The target was endoribonuclease YbeY from unclassified Candidatus Omnitrophota.

Target sequence: MKIIIKNLQKKIPINPKRIKSAVLKALSSPHASLKYNKTIKEGRGEITFCFVNDKKIKSLNREFLHKNYSTDVLSFDFSTQGKEIFADVVISTDTAVRNATIYKTSSLYEVYLYVVHGTLHLLGYDDKTKEQRKIMDQKAKEILKYVITKD

Starting minibinder sequence: SEVTYTLTAEEKLARLEQQLADLFAEVEADGGGEMSDSQVQRLFKLLLQLALVKDNEDVDIYIFEDN

In silico complex, binder last:
């Protein structure tokens, strides 16, 4: 598995090794409905994480998804049917700072949460219903507990 | 293995332009017909990455790849 991290913002210091650990932990959590289990076990695939500001993520959301608002994370799945994972995940650090204030967490915690959520979406986890979001949130928190305590 | 480097905005654009040129050369080598599904997805990724380059700031790139 190739993990690429592109940092295009300076508001939050990004820790690439912790991001890698969070992504690998999420990928090692197999689920019966996950379509990439075989190729992930073979070490195949590529995921790019891009860290940007609110202006950039809002522009991407409008241009590529026809939504006119900023968001915390966008996942773009370029994988073809029956092929390895090939995707970009775009994360707003401005949203991480803002949500850290609202939820009384840290900006770094929010960034790692968005990395994990973006990865789980690529693996087929959904958040369209309250039940699905609860499942995804529980899984994300387990992964974050592992990542935060390892350092 | 780990690779870390910083690209200027100009270097980012030059790499993306070359990847786009390579993709279209591949399509021409296939006879210039319809793009395959994987070629369409690669084009979409390149368009996304071009939209990211619009600012003039450098990008720090970290690559983690296992055998």
């Amino acid at each position: 598995m190739k993990i690429i991290i592109k940092n295009l913002q300076k508001k939050i210091p990004i820790n690439p090794k912790r991001i890698k650990s969070a992504v690998l932990k999420a990928l090692s959590s197999p689920h019966a409905s996950l379509k990439y289990n075989k190729t992930i076990k073979e070490g195949r695939g590529e995921i790019t994480f891009c860290f940007v500001n609110d202006k950039k993520i809002k522009s991407l959301n409008r241009e590529f998804l026809h939504k006119n608002y900023s968001t915390d994370v966008l996942s773009f799945d370029f994988s073809t049917q029956g092929k390895e994972i090939f995707a970009d995940v775009v994360i707003s650090t401005d949203t991480a700072v803002r949500n850290a204030t609202i939820y009384k967490t840290s900006s770094l915690y929010e960034v790692y949460l968005y990395v994990v959520h973006g990865t789980l979406h690529l693996l087929g986890y959904d958040d369209k219903t309250k039940e699905q979001r609860k499942i995804m949130d529980q899984k994300a928190k387990e992964i974050l507990k592992y990542v935060i305590t390892k350092d | 293995s780990e690779v870390t480097y910083t690209l200027t905005a100009e270097e980012k654009l030059a790499r993306l332009e070359q990847q786009l040129a390579d993709l279209f050369a591949e399509v021409e080598a296939d006879g210039g017909g319809e793009m395959s599904d994987s070629q369409v997805q690669r084009l979409f990724k390149l368009l996304l990455q071009l939209a990211l380059v619009k600012d003039n700031e450098d990008v720090d790139i970290y690559i983690f790849e296992d055998n």

All structures and outcomes described here came from computed predictions of the interface, not from measurements.

In round 1, the binder substitutions Q49M and D60N made predicted binding far weaker. Q49, on the binder's second helix, had hydrogen-bonded to target K6 and D88, while D60, on its second strand, had paired backbone to backbone with target N7. The variant could not be placed reliably. Because asparagine keeps the same backbone groups, loss of the glutamine amide seemed the likelier cause, although neither change was tested alone.

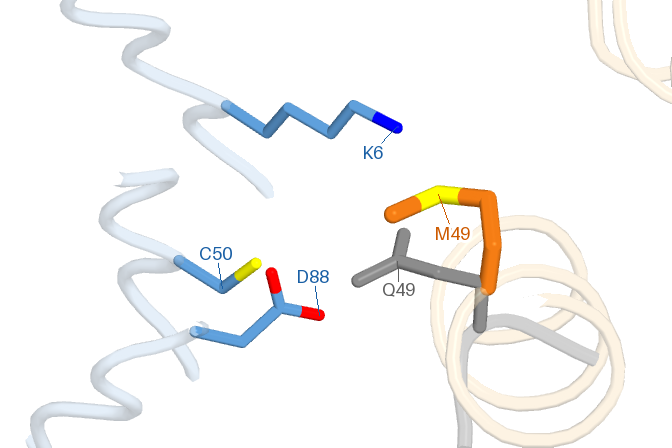
Q49M overlaid on the starting pose near target K6, C50 and D88, with the old side chain in gray, the new one in orange and target residues in blue. Each close-up shows one of several predicted models, with close polar atoms joined by dashes; the text follows the consensus of the predictions, so the two can differ.

Round 2 tested K45I, and predicted binding fell sharply. From the second helix, binder K45 had formed salt bridges with target E46 and D88, hydrogen-bonded to T48 and lain against F78 and F86. No dependable pose emerged with isoleucine, which might have suited the aromatic rings but offered no charge to the acidic residues.

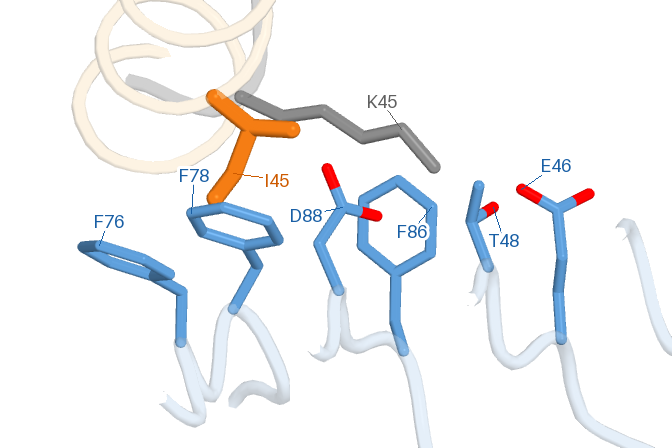
K45I overlaid on the starting pose, among target E46, T48, F78, F86 and D88.

With L48W in round 3, predicted binding was weaker. Binder L48, also on the second helix, had nestled among target L60, F64, F76, F78 and D88. Tryptophan kept these neighbours, reached target V90 and hydrogen-bonded to D88, while binder L52 shifted its packing from target L60 to L8. The added contacts did not explain the decline, though the larger ring may have disturbed the seating of the helix.

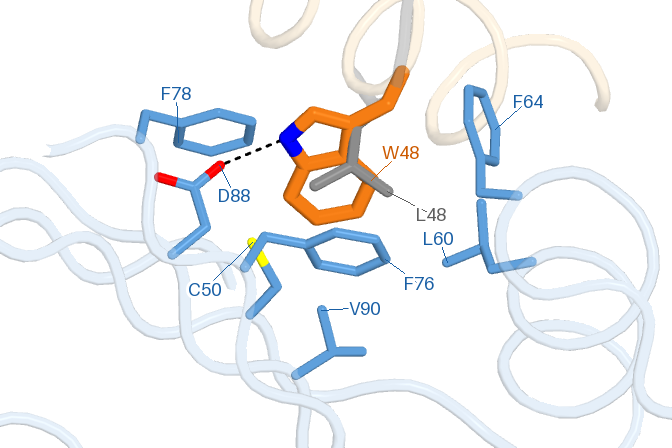
L48W among target L60, F64, F76, F78, D88 and V90.

Round 4 combined L52I with Y62T and gave stronger predicted binding, so this variant replaced the starting sequence as the working design. On the helix, binder I52 retained leucine's contacts with target C50 and L60, added L8, and met K56 through a backbone hydrogen bond instead of packing. On the strand, binder T62 kept the backbone pairing with target I5 and the contact with P16, but lost tyrosine's packing against I5. Threonine's preference for strands or a better fit of isoleucine could have helped; their effects were not separated.

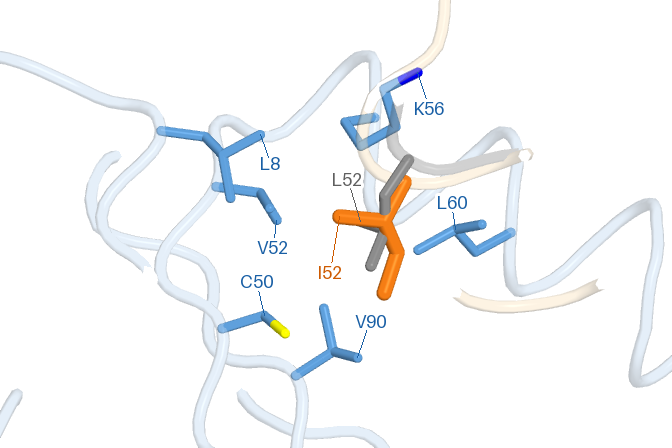
L52I beside target L8, C50, K56 and L60.

A51E, D60T and I61H followed in round 5 and left predicted binding much weaker. On the helix, binder A51 had touched target F64 and made a backbone hydrogen bond to K56. On the strand, binder D60 had paired with target N7, and binder I61 had only grazed target I4, I5 and K6. Glutamate may have been too large or too acidic for the alanine site, but the modelled complex was too uncertain to show this.

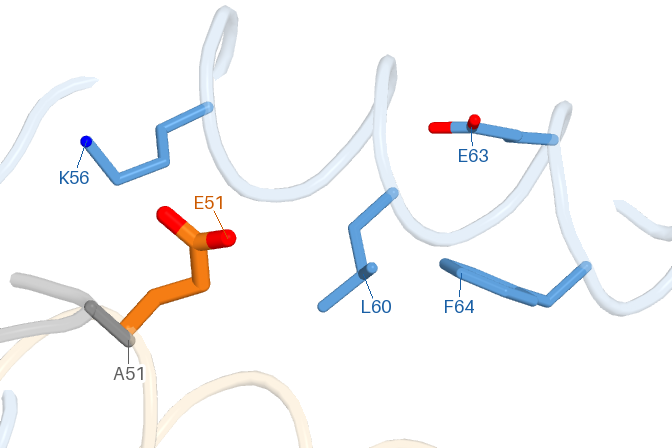
A51E beside target K56, L60, E63 and F64.

In round 6, Q41D and V53L weakened predicted binding greatly. Both lay on the binder's second helix, where Q41 had rested on target F78 and V53 had scarcely reached target L8. No trustworthy pose remained. A charge beside the aromatic ring, or aspartate's low helix propensity, might have been responsible, but a cost from leucine could not be excluded.

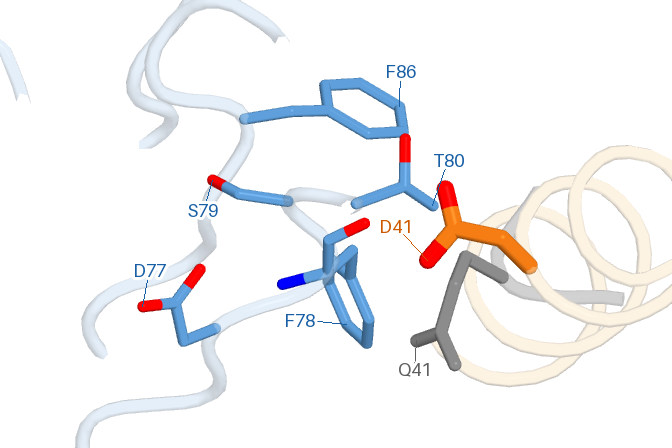
Q41D overlaid on the working design's pose, near target D77, F78, T80 and F86.

Round 7 tested D60T alone; predicted binding was essentially unchanged, and the substitution was not kept. Threonine preserved the backbone hydrogen bond to target N7, although binder D66 lost its pairing with target M1. This tolerance suggested that the decline in round 5 had involved A51E, I61H or both.

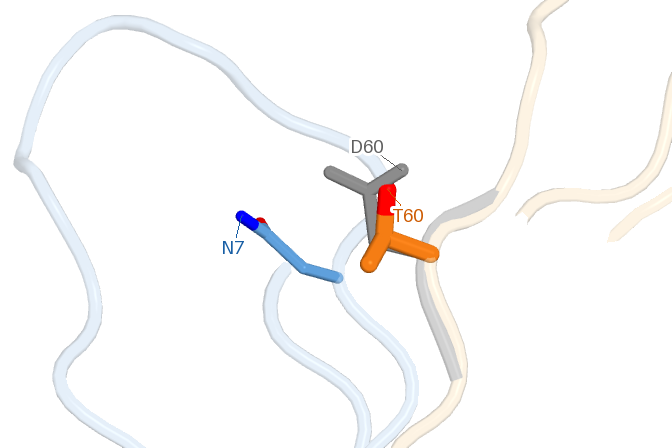
D60T opposite target N7.

K45N, in round 8, gave far weaker predicted binding. Asparagine is polar but short and neutral, so it could not reproduce lysine's salt bridges to target E46 and D88, and the binder had no reliable placement. Together with K45I, this implied that neither hydrophobicity nor polarity alone could stand in for lysine's reach and charge.

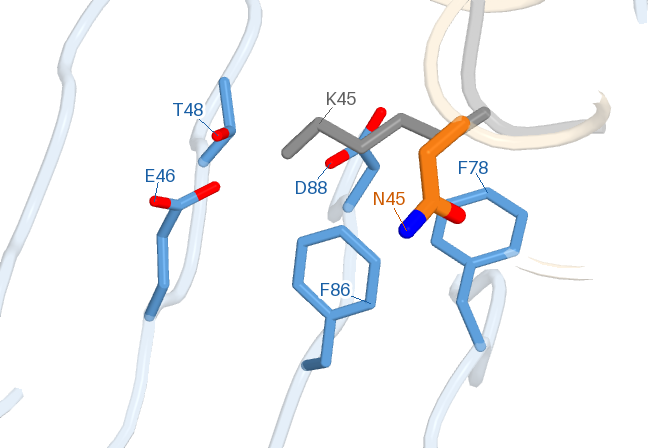
K45N overlaid on the working design's pose, among target E46, T48, F78, F86 and D88.

Round 9 introduced D60P, I63T and F64A, with a large loss of predicted binding. Along the binder's second strand, D60 had paired with target N7, I63 had covered target K2 and I4, and F64 had lain across target I5, P16, K17 and K20. The variant's pose was uncertain. Proline lacks the amide hydrogen used in strand pairing, and the other substitutions removed nonpolar surface, so any of them could have contributed.

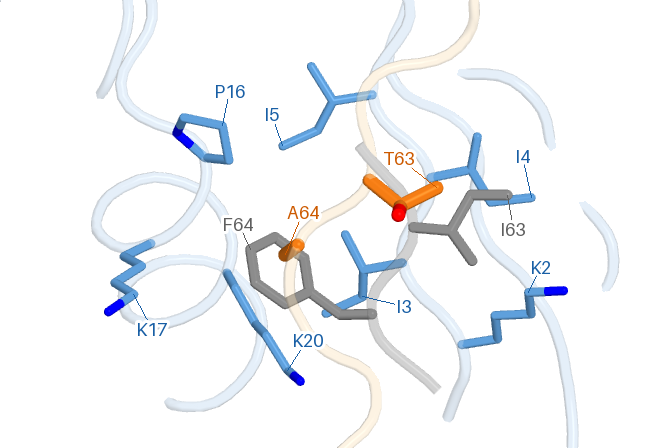
F64A and I63T beside target K2, I3, I4, I5, P16, K17 and K20.

After D58E in round 10, predicted binding was stronger, and the substitution entered the working design. Binder D58, on the second strand, had made only glancing contact with target N7 and L8. Glutamate, longer by a methylene group, formed a salt bridge with target K10, and binder N56 gained a hydrogen bond to the backbone of target L8. The extra reach plausibly accounted for the gain.

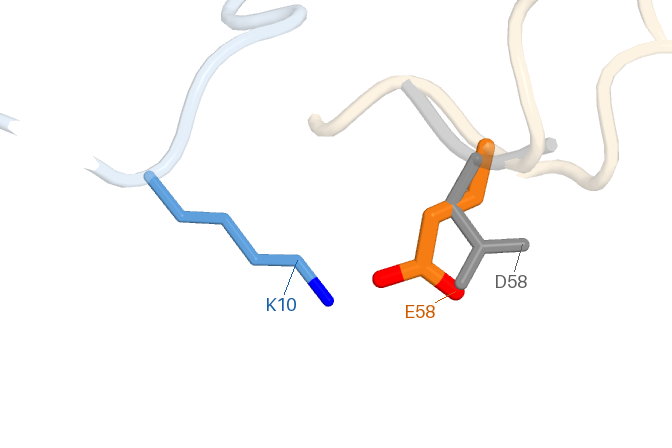
D58E beside target K10.

Round 11 brought together A51D, K54D and I61V, and predicted binding weakened. Binder D51 and the loop residue D54 each formed a salt bridge with target K56, where their predecessors had made backbone hydrogen bonds, but D51 also sat close to the negatively charged target E63. Binder V61 remained as marginal a contact as isoleucine. Repulsion, along with lost hydrogen bonds from binder I52 and N56, may have outweighed the new ion pairs.

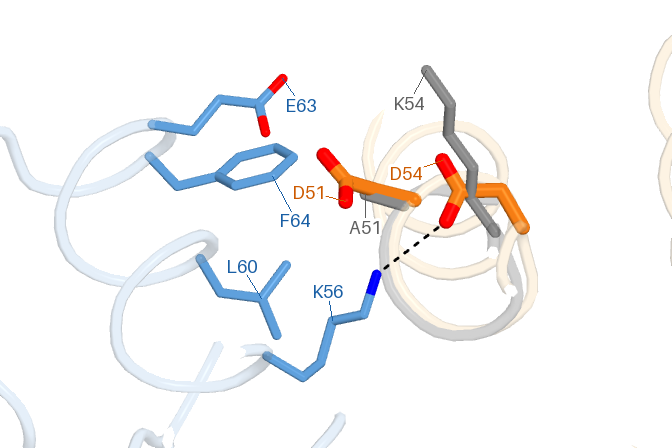
A51D and K54D near target K56, L60, E63 and F64.

F44Y made no appreciable difference to predicted binding in round 12 and was not retained. Either ring at this binder helix position leaned on target F78, and the hydroxyl found no partner on the target. The salt bridge from binder E58 to target K10 and the hydrogen bond from binder N56 to target L8 disappeared without evident cost, which cast some doubt on their role in round 10.

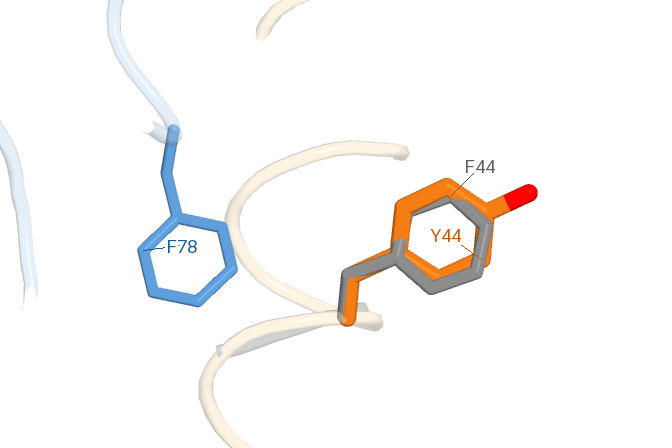
F44Y against target F78.

Round 13 returned to D60T, now alongside binder E58, and predicted binding became stronger. The substitution was carried forward. Backbone pairing with target N7 persisted and binder I61 settled against target K6, while binder I52 and N56 lost hydrogen bonds to target K56 and L8, respectively. These shifts did not clearly explain the gain, but the contrast with round 7 suggested that threonine's value depended on the residue at binder position 58.

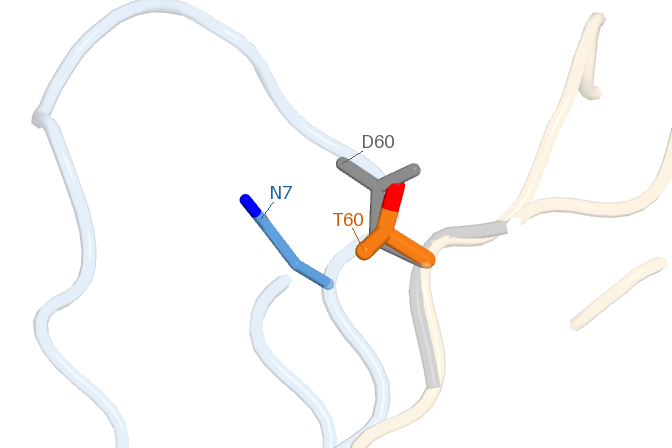
D60T opposite target N7.

In round 14, F64D sharply reduced predicted binding. Binder F64 had paired its backbone with target I3 and spread its ring over target I5, P16, K17 and K20. Aspartate yielded no credible pose despite the nearby lysines, which suggested that this patch called for nonpolar coverage more than for an opposite charge.

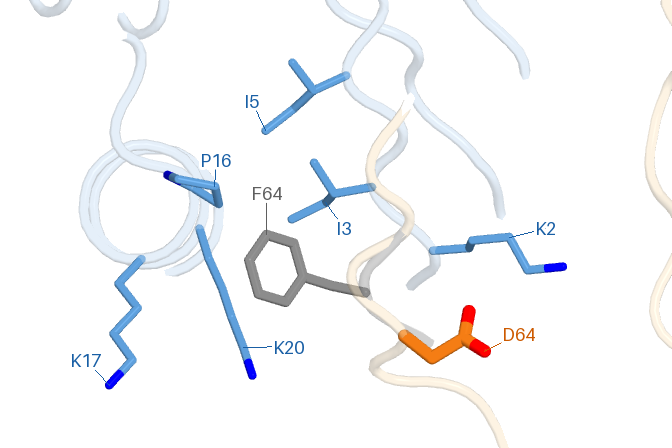
F64D near target I3, I5, P16, K17 and K20.

The pair E58L and I61M, in round 15, made predicted binding far weaker. Binder L58 exchanged the salt bridge to target K10 for packing against K6 and L8, and binder M61 touched target I4 as well as K6. Binder E57 took over the bridge to target K10, but binder E2 lost its own to target K17, and packing by binder N56 and V59 diminished. The strand may have been seated less favorably, although the contacts did not account for so large a drop.

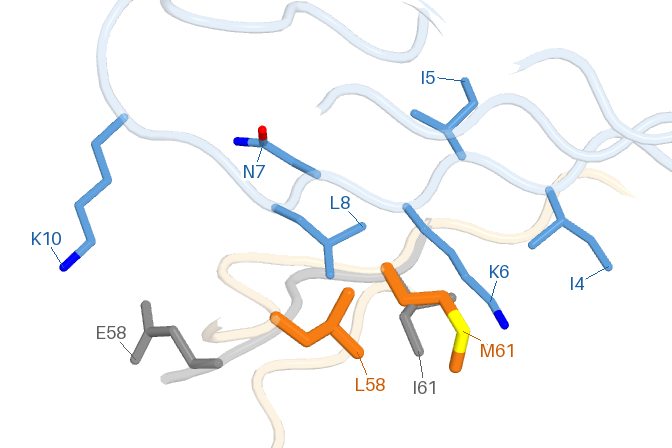
E58L and I61M beside target I4, K6, L8 and K10.

Round 16 tested L48D with V59W, and predicted binding was much weaker. Binder L48 had sat among target F64, F76, F78 and D88, and binder V59, on the strand, against target K6 and L8. The new complex could not be modelled with confidence. A carboxylate amid aromatic rings and next to another acid was probably unfavorable, and tryptophan may also have crowded the strand.

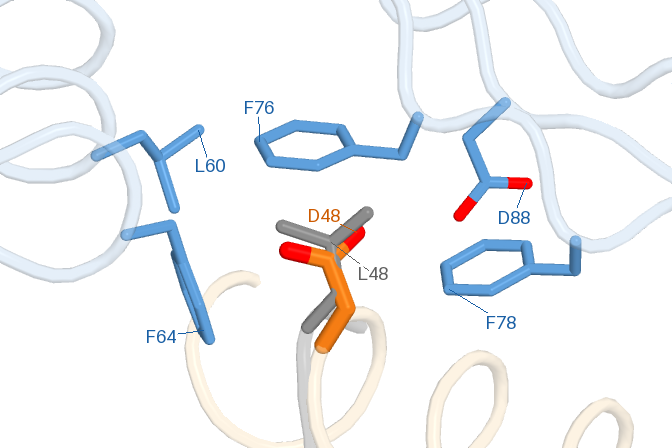
L48D among target L60, F64, F76, F78 and D88.

K12E, F44K and L47Y strengthened predicted binding in round 17, and all joined the working design. On the binder's first helix, K12 had stood near the like charge of target K6, whereas E12 formed a salt bridge with it, although binder R15 now lay close to that lysine too. On the second helix, K44 kept phenylalanine's contact with target F78 but not with target F64, which binder Y47, like leucine before it, only brushed. The charge reversal offered the simplest explanation, but it was not isolated.

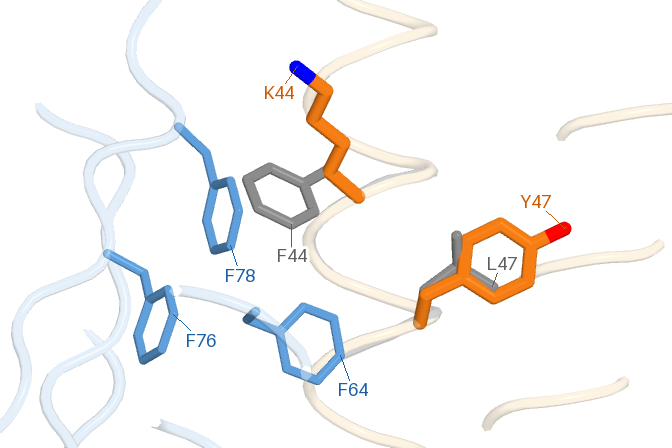
F44K and L47Y near target F64, F76 and F78.

Round 18 combined L48P, K54E and F64Y, which weakened predicted binding. Binder P48 still met target F64, F76 and F78 but no longer D88, and binder E54 kept the backbone hydrogen bond to target K56. Binder Y64 gained a hydrogen bond to the backbone of target K17 while losing packing against I3. Elsewhere, binder Q41 gained contacts as R42 and E2 lost theirs. Helix distortion by proline was a plausible cause, though not separable from the other changes.

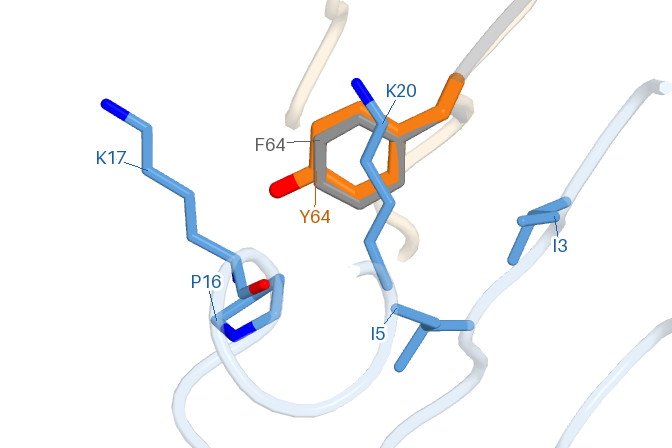
F64Y beside target I3, I5, P16, K17 and K20.

The working design from round 17 ranked highest overall. It carried K12E, F44K, L47Y, L52I, D58E, D60T and Y62T, its interface was modelled with confidence, and its predicted binding was far stronger than that of the starting design.

Final sequence: SEVTYTLTAEEELARLEQQLADLFAEVEADGGGEMSDSQVQRLKKLYLQLAIVKDNEEVTITIFEDN

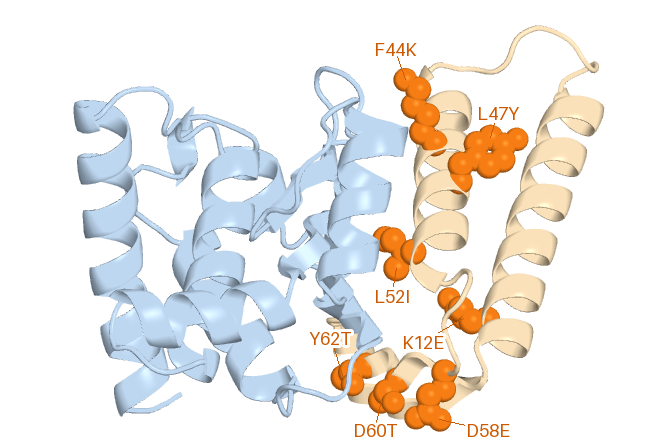
The final complex, with the target in pale blue, the binder in pale orange and side chains that differ from the start as orange spheres.

Taken together, the predictions favored a binder that laid a helix over the target's aromatic patch and paired a strand with target I3, N7 and I5. On the helix, they favored lysine at position 45 for target E46 and D88, and leucine at 48 among the rings. Less directly, combined substitutions supported glutamine at 49, alanine at 51 and isoleucine at 52. On the strand, they favored phenylalanine at 64, glutamate at 58 near target K10 and, in that setting, threonine at 60. Threonine at binder position 62 and glutamate at 12, facing target K6, belonged to favorable combinations. The changes to avoid, by these predictions, were removing the charge at binder position 45, putting tryptophan at 48 or aspartate at 64, and probably introducing proline into the contacting helix or strand, or acids at 48 and 51, near target D88 and E63.